Student: How can a binder grip a site where a helix mixes charged and greasy side chains beside a proline-rich loop? The target is a phage tail terminator-like protein from Paracoccus.

Target sequence: MKPSDIQSAIGRRLAMMPVALPIITPNDTASPFPAPPYLILQPRSRADIDPTMAGSAGYSEGSTIVTVVVALNTRTIAADDLAAEVKARFPKAAHLDGVTVRGSSVLSGYPDTVSWRVPVVIDWIA

Starting nanobody: DVQLVESGGGLVQPGGSLRLSCAASESISNFAFMAWYRQGPGEQRELVAVIDIGGGEDYADSVKGRFTISRDNAKNMVYLLMSNLRPEDTAVYYCNRNNYPPWGQGTQVTVSS

Predicted complex (target, then binder):
């Protein structure tokens, strides 16, 4: 699978979330960022694994971060609920067009100057 | 701001087909996602179909196998081909980048005998 295919499969699954939020990718240059709440979808890591010299098909493994972004005056419960919705889209063993989810985790939220952010890490194998 | 204009809706009998069109005011070739949504009377807007920049497609379970999304980047157009229409498909249909305001006016699809 191409690297872009892996991230696109994750993004499509995310877009089908019942709570519809804008999804921003790092190279999305066609318009300004939306007002919160929104999601940022970013690749985090990738490793290509070649398990044998005998010609067995290799595989890739890695992680992707989905960051929930809300306004600073938003109650933290609402941000945590959105992060839980993101995690619920990526349960262990979920299969996404050749990508398999190994697991997903909600990390501690943190502020920046204008937003509160809650990262969700999605571990995958393809 | 990207302006999006939906068209192609109308009145159709159950089992019929319609093709919806979405015209964008600027290039869509760099948009990661384009999607169709629908909103029935008294209902929340729901995602129906999504197409990514590489041509990958996904559909809501309620329309899978009956609807087909496509994009034509050269014409800045997104399409929704709807087949075997059912009364529960009655709604105003909107295209959108991926829940980015503003929304267009939508196009009404009514499935009734």
């Amino acid at each position: 699978m191409k690297p872009s295919d892996i991230q696109s499969a994750i993004g499509r699954r995310l877009a089908m979330m019942p709570v519809a939020l804008p999804i921003i990718t790092p190279n999305d240059t066609a318009s300004p960022f939306p007002a919160p709440p929104y999601l940022i979808l970013q690749p985090r890591s990738r490793a290509d694994i070649d398990p044998t010299m005998a010609g067995s098909a290799g595989y890739s493994e890695g992680s992707t971060i989905v960051t929930v972004v809300v306004a600073l005056n938003t109650r933290t419960i609402a941000a945590d609920d959105l992060a839980a919705e993101v995690k619920a889209r990526f349960p262990k063993a979920a299969h996404l067009d050749g990508v398999t989810v190994r697991g997903s985790s909600v990390l501690s939220g943190y502020p920046d100057t204008v937003s509160w952010r809650v990262p969700v890490v999605i571990d995958w194998i393809a | 701001d990207v302006q999006l204009v939906e068209s192609g809706g109308g009145l159709v009998q159950p089992g019929g087909s319609l093709r919806l069109s979405c015209a964008a005011s600027e290039s869509i070739s760099n948009f990661a996602f384009m999607a169709w949504y629908r909103q029935g009377p008294g209902e929340q807007r729901e995602l129906v179909a999504v197409i990514d920049i590489g041509g990958g497609e996904d559909y809501a379970d309620s329309v899978k196998g009956r609807f087909t999304i496509s994009r034509d980047n050269a014409k800045n157009m997104v399409y929704l081909l709807m087949s075997n229409l059912r009364p529960e498909d009655t709604a105003v249909y909107y295209c959108n980048r991926n829940n980015y305001p503003p929304w267009g006016q939508g196009t009404q699809v009514t499935v009734s005998s």

Tutor: It has to satisfy polar groups while covering hydrophobic surface. Initially, binder D52 and D58 form salt bridges with target R12, binder F33 lies against the helix, and binder Y100 meets the loop. Numbering is sequential along each chain, not an antibody scheme. All structures and binding outcomes here are computed, not measured.

Student: Is D52->S + D58->E affinity-enhancing, affinity-reducing or affinity-neutral?

Tutor: Predicted to be neutral, so the starting design stays. Both salt bridges to target R12 disappear, but S52 hydrogen-bonds to that arginine and E58 rests against it and target M16, which may compensate.

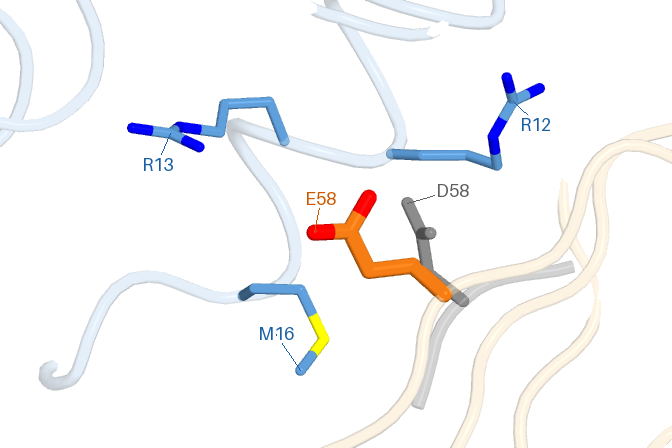
D58->E beside target R12, R13 and M16, with the old side chain gray, the new one orange and target residues blue. The close-ups each come from a single predicted structure, whose polar contacts are dashed; the text goes by what most predictions agree on, which may be fewer bonds.

Student: How does F33->L + N98->D alter the interaction?

Tutor: The modelled interaction is diminished. Binder F33 met target G11 and R12, while binder N98 hydrogen-bonded to the target's I23 backbone. The mutant cannot be placed reliably, leaving the cause unclear.

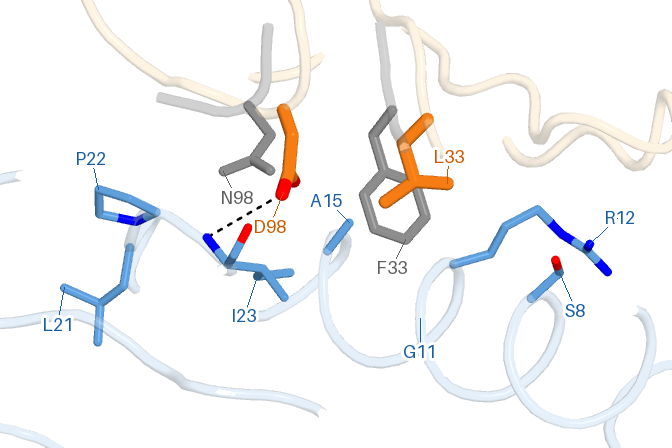
F33->L + N98->D with target G11, R12 and I23.

Student: Is V50->I + I53->S a stronger binder?

Tutor: Yes, predicted stronger, and both replacements carry forward. V50 only grazed target M16, whereas the longer isoleucine reaches target R12. Neither residue at binder position 53 makes steady contact, but the two effects cannot be separated.

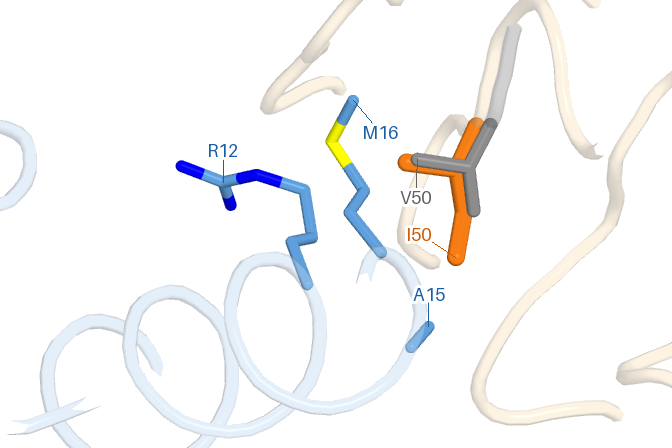
V50->I with target R12, A15 and M16.

Student: Is complex formation favoured or disfavoured by G56->D + E57->D?

Tutor: Disfavoured in the prediction. D56 puts a carboxylate near target D5, suggesting repulsion, while binder position 57 remains only marginally in touch with target R12.

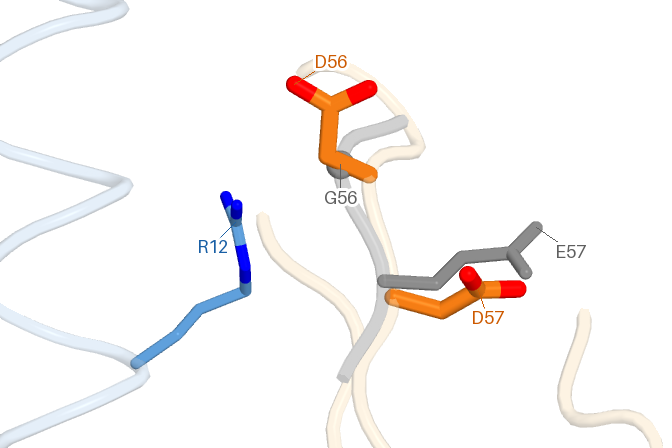
G56->D + E57->D with target R12.

Student: Suppose I order F33->D. Does it bind better or worse than the best design so far?

Tutor: Far worse, by prediction, with no dependable binding arrangement. The ring covered target S8, G11 and R12. Aspartate probably loses that coverage and is costly to bury, even near an arginine.

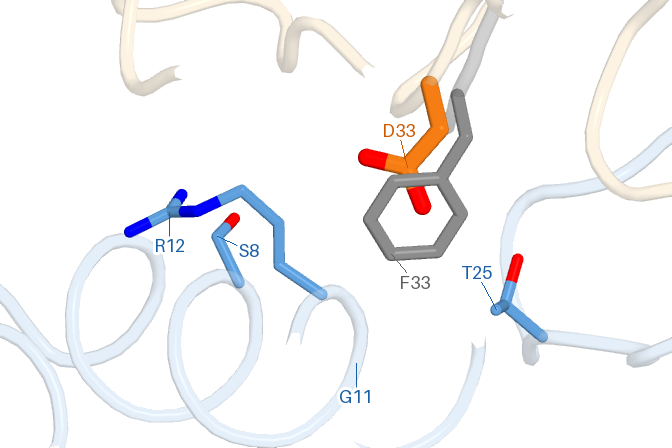
F33->D with target S8, G11, R12 and T25.

Student: How would you categorise D52->S + Y100->A?

Tutor: Affinity-neutral in the model, so it is not kept. S52 trades the salt bridge to target R12 for a hydrogen bond. A100 retains target P22 but loses I24 and P34. The contacts don't explain why this costs so little.

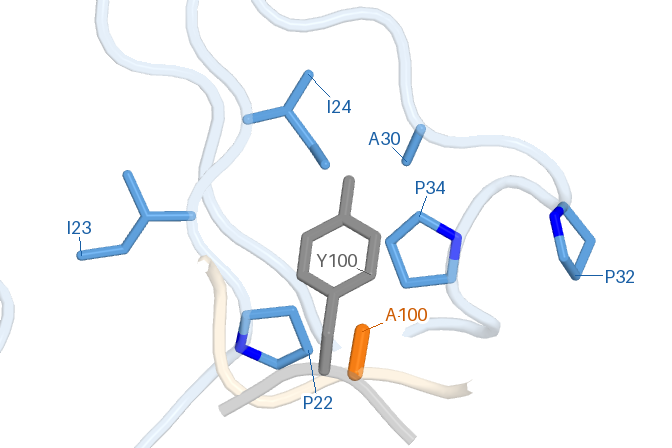
Y100->A with target P22, I24 and P34.

Student: What does A32->L do to the interaction?

Tutor: It is predicted to enhance it, giving the best design so far. Alanine only brushed target T25. Leucine nestles among target Q7, I23, T25 and L41, and its backbone hydrogen-bonds to target S8. It apparently fills a partly hydrophobic hollow that a methyl group cannot.

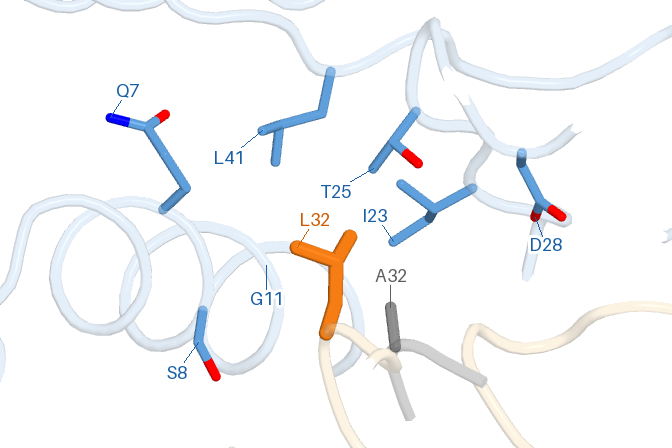
A32->L with target Q7, S8, I23, T25 and L41.

Student: Does E57->T + Y100->L bind more strongly?

Tutor: Yes, in the prediction, and both replacements are kept. The T57 backbone hydrogen-bonds to target R12. L100 gives up tyrosine's hydrogen bond to target P32 but fits against target P22, I23, I24, A30 and P34, a nonpolar patch plausibly suited to leucine. Either replacement could be responsible.

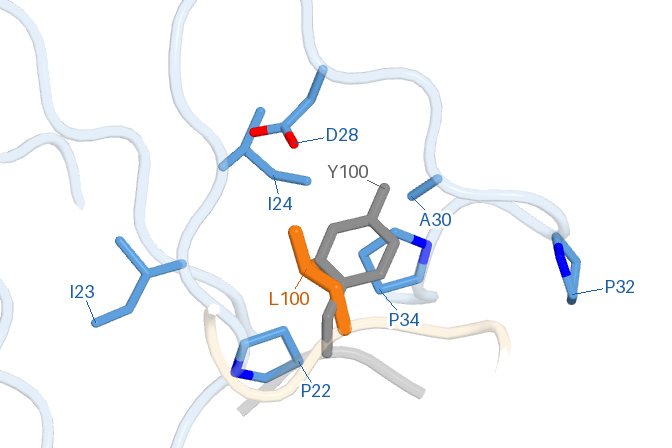
Y100->L with target P22, I23, I24, A30 and P34.

Student: Does T57->A + Y59->F favour complex formation or disfavour it?

Tutor: Neither, as modelled, so the best design so far stands. The bond from position 57 to target R12 uses backbone, which alanine also supplies. Either ring at 59 merely skims target M16.

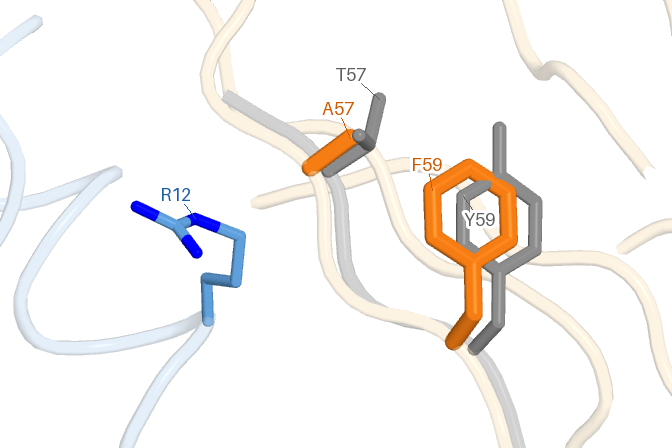
T57->A + Y59->F with target R12.

Student: If I order Y59->R + N99->G, should I expect better or worse binding?

Tutor: Expect about the same, so neither is adopted. R59 stays peripheral to target M16. G99 loses a hydrogen bond to the target's L21 backbone and most contact with P22, apparently at little cost.

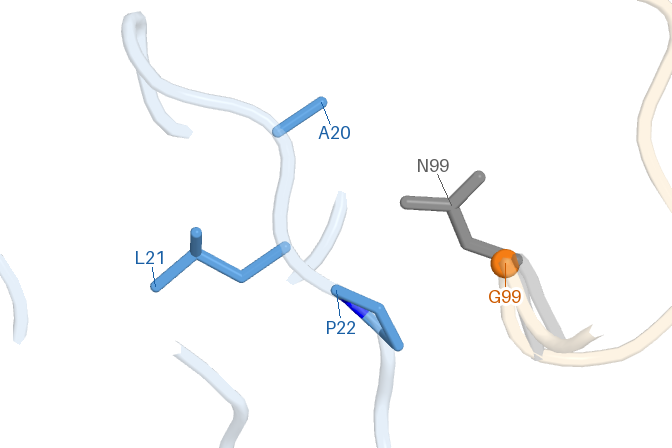
N99->G with target A20, L21 and P22.

Student: Which category fits N98->E + L100->Y?

Tutor: Affinity-reducing, according to the prediction. E98 keeps its backbone bond to target I23 but brings negative charge near target D28. Y100 retains only I24 of the target's nonpolar patch, and binder L32 loses contacts too. Repulsion and poorer fit may both contribute.

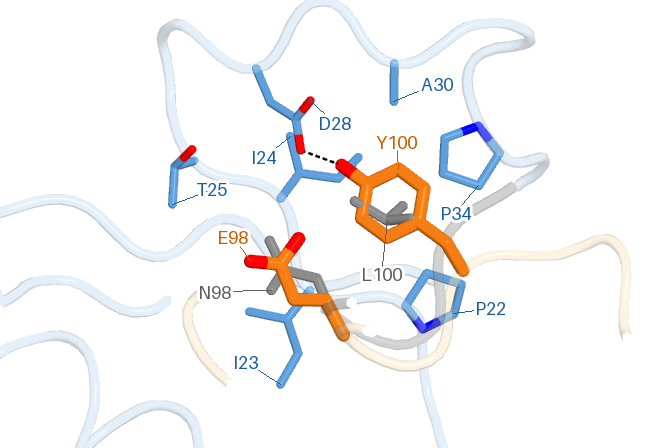
N98->E + L100->Y with target I23, I24, D28 and P34.

Student: State how D52->W alters the interaction.

Tutor: The predicted interaction is greatly diminished. Aspartate sat against target S8 and A9 and paired with target R12. The mutant has no trustworthy placement. Since serine is tolerated here in some mutants, bulk seems a likelier problem than lost charge alone.

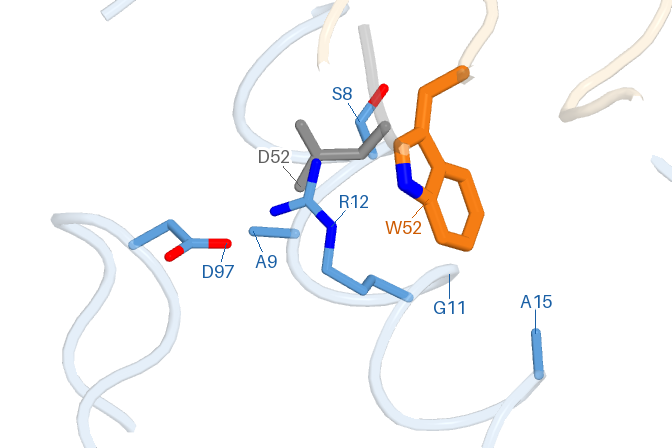
D52->W with target S8, A9 and R12.

Student: Is the L32->G + G54->S mutant a stronger binder?

Tutor: No, it is predicted to be weaker. G32 preserves the backbone bond to target S8 but vacates the hollow lined by target I23, T25 and L41. That loss probably outweighs the new hydrogen bond from S54 to target D5.

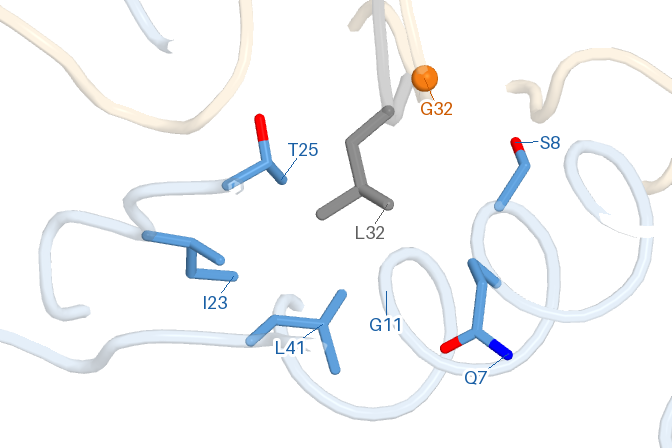
L32->G with target Q7, S8, I23, T25 and L41.

Student: Is the complex favoured or disfavoured by F33->Y + I50->V?

Tutor: Favoured in the model, and this becomes the best design so far. Y33 stays on target G11 and A15 but releases I23. Valine, restored at 50, now meets target A15 and M16 as well as R12. Its fit seems to depend on its neighbours, though neither replacement can take sole credit.

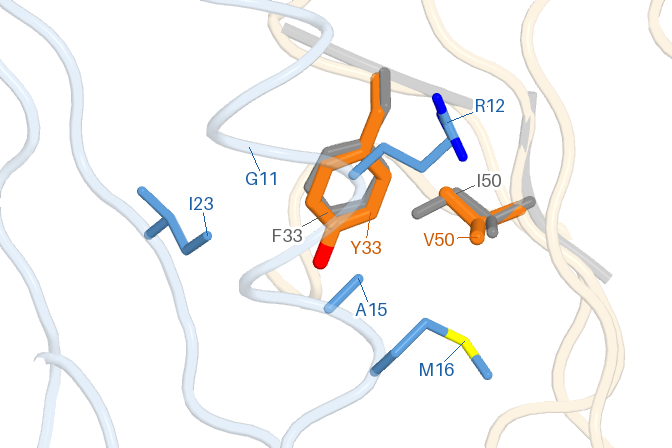
F33->Y + I50->V with target G11, R12, A15, M16 and I23.

Student: Would ordering Y33->L + D52->S get me better or worse binding?

Tutor: Worse; predicted binding drops. L33 exchanges target A15 for R12, and S52 makes a hydrogen bond in place of the salt bridge. Binder L32 also loses its bond to target S8 and contact with target G11 and I23, suggesting the disturbance spreads.

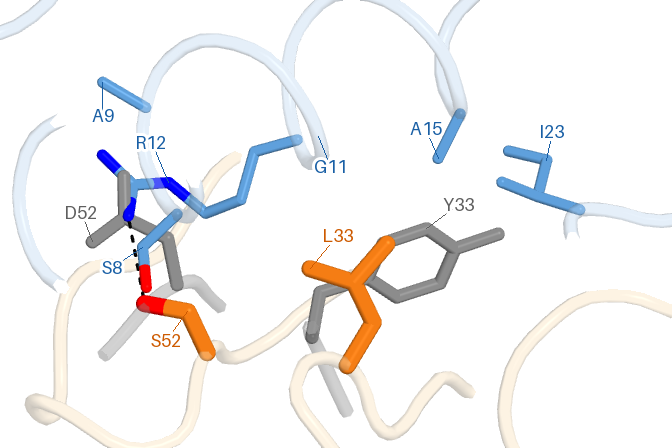
Y33->L + D52->S with target S8, G11, R12 and A15.

Student: Categorise G54->I + Y59->K for me.

Tutor: Affinity-neutral as computed, and not carried forward. I54 reaches target D5 and D97, but acidic residues probably offer isoleucine little reward. K59 hardly engages target M16.

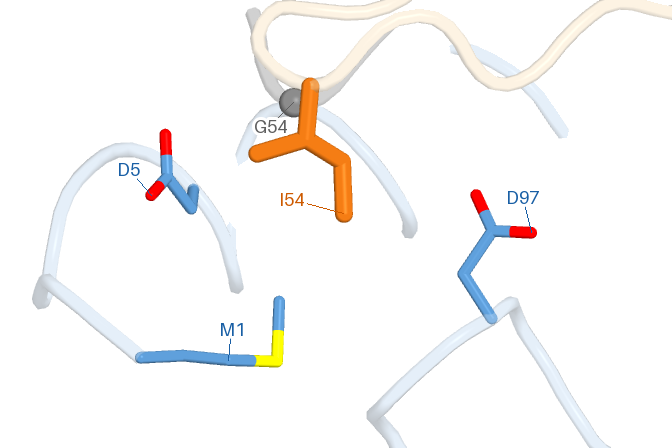
G54->I with target M1, D5 and D97.

Student: How does N99->G alone change the interaction?

Tutor: It leaves the predicted strength essentially unaltered, so asparagine stays. Contact with target L21 and P22 fades, and binder N98 loses its side-chain bond to target I23. These contacts appear dispensable.

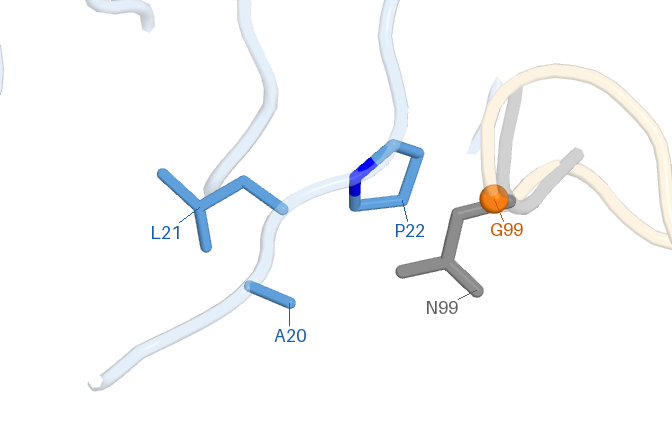
N99->G with target A20, L21 and P22.

Student: Does S53->Y + L100->V make a stronger binder?

Tutor: No, a weaker one is predicted. Y53 touches target S4 but forfeits serine's side-chain hydrogen bonds to target D5 and S8. The shorter V100 keeps target P22 and A30 while losing I23, I24 and P34. Either loss could matter.

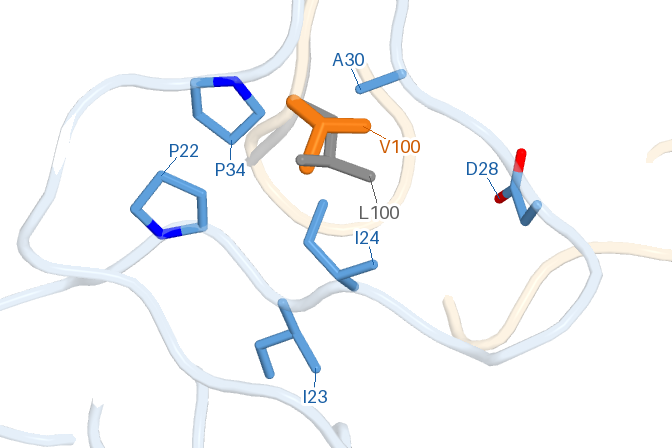
L100->V with target P22, I23, I24, A30 and P34.

Student: Does V50->L + R97->N favour or disfavour the complex?

Tutor: It is strongly disfavoured in the prediction. N97 loses the salt bridge to target D28, and L50 loses target A15. The binder shifts, drawing its L32 off target Q7 and S8. A missing charge anchor, a differently shaped side chain at 50, or both could explain this.

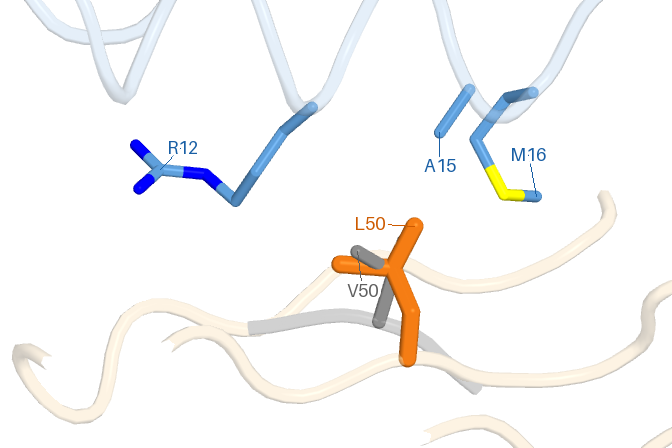
V50->L with target R12, A15 and M16.

Student: Which design is best overall?

Tutor: The one carrying A32->L + F33->Y + I53->S + E57->T + Y100->L. It is predicted to bind far better than the start, with a confidently modelled interface.

Final sequence: DVQLVESGGGLVQPGGSLRLSCAASESISNFLYMAWYRQGPGEQRELVAVIDSGGGTDYADSVKGRFTISRDNAKNMVYLLMSNLRPEDTAVYYCNRNNLPPWGQGTQVTVSS

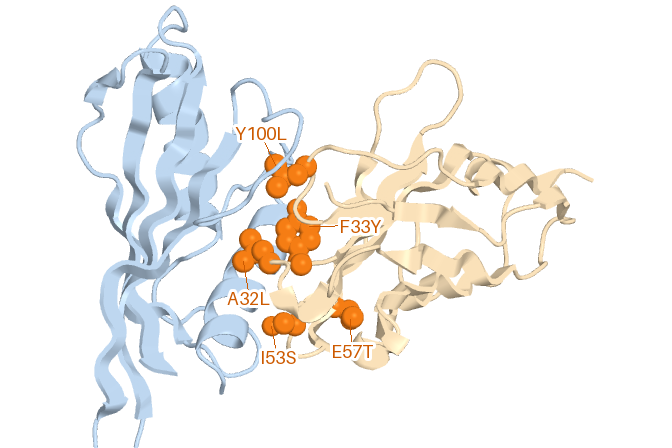
The final complex, with the target pale blue, the binder pale orange and side chains that differ from the start as orange spheres.

Student: So what does this target want from a binder?

Tutor: The predictions favour hydrophobic side chains that fit closely, flanked by well-placed charges. Leucine at binder 32 fills the hollow by target I23, T25 and L41, and leucine at binder 100 covers the target's nonpolar loop patch. Along the helix, they favour an aromatic ring at binder 33, with binder L47 and V50 over target A15 and M16.

Around that core, binder D52 and D58 pair with target R12, binder R97 pairs with target D28, and the binder's small S53 hydrogen-bonds to target D5 and S8. Binder positions 59 and 99 look tolerant.

The predictions argue most directly against aspartate at binder 33 and tryptophan at 52. Less certainly, because those replacements come in pairs, they discourage shrinking binder L32, removing binder R97, or placing new acids near target D5 and D28.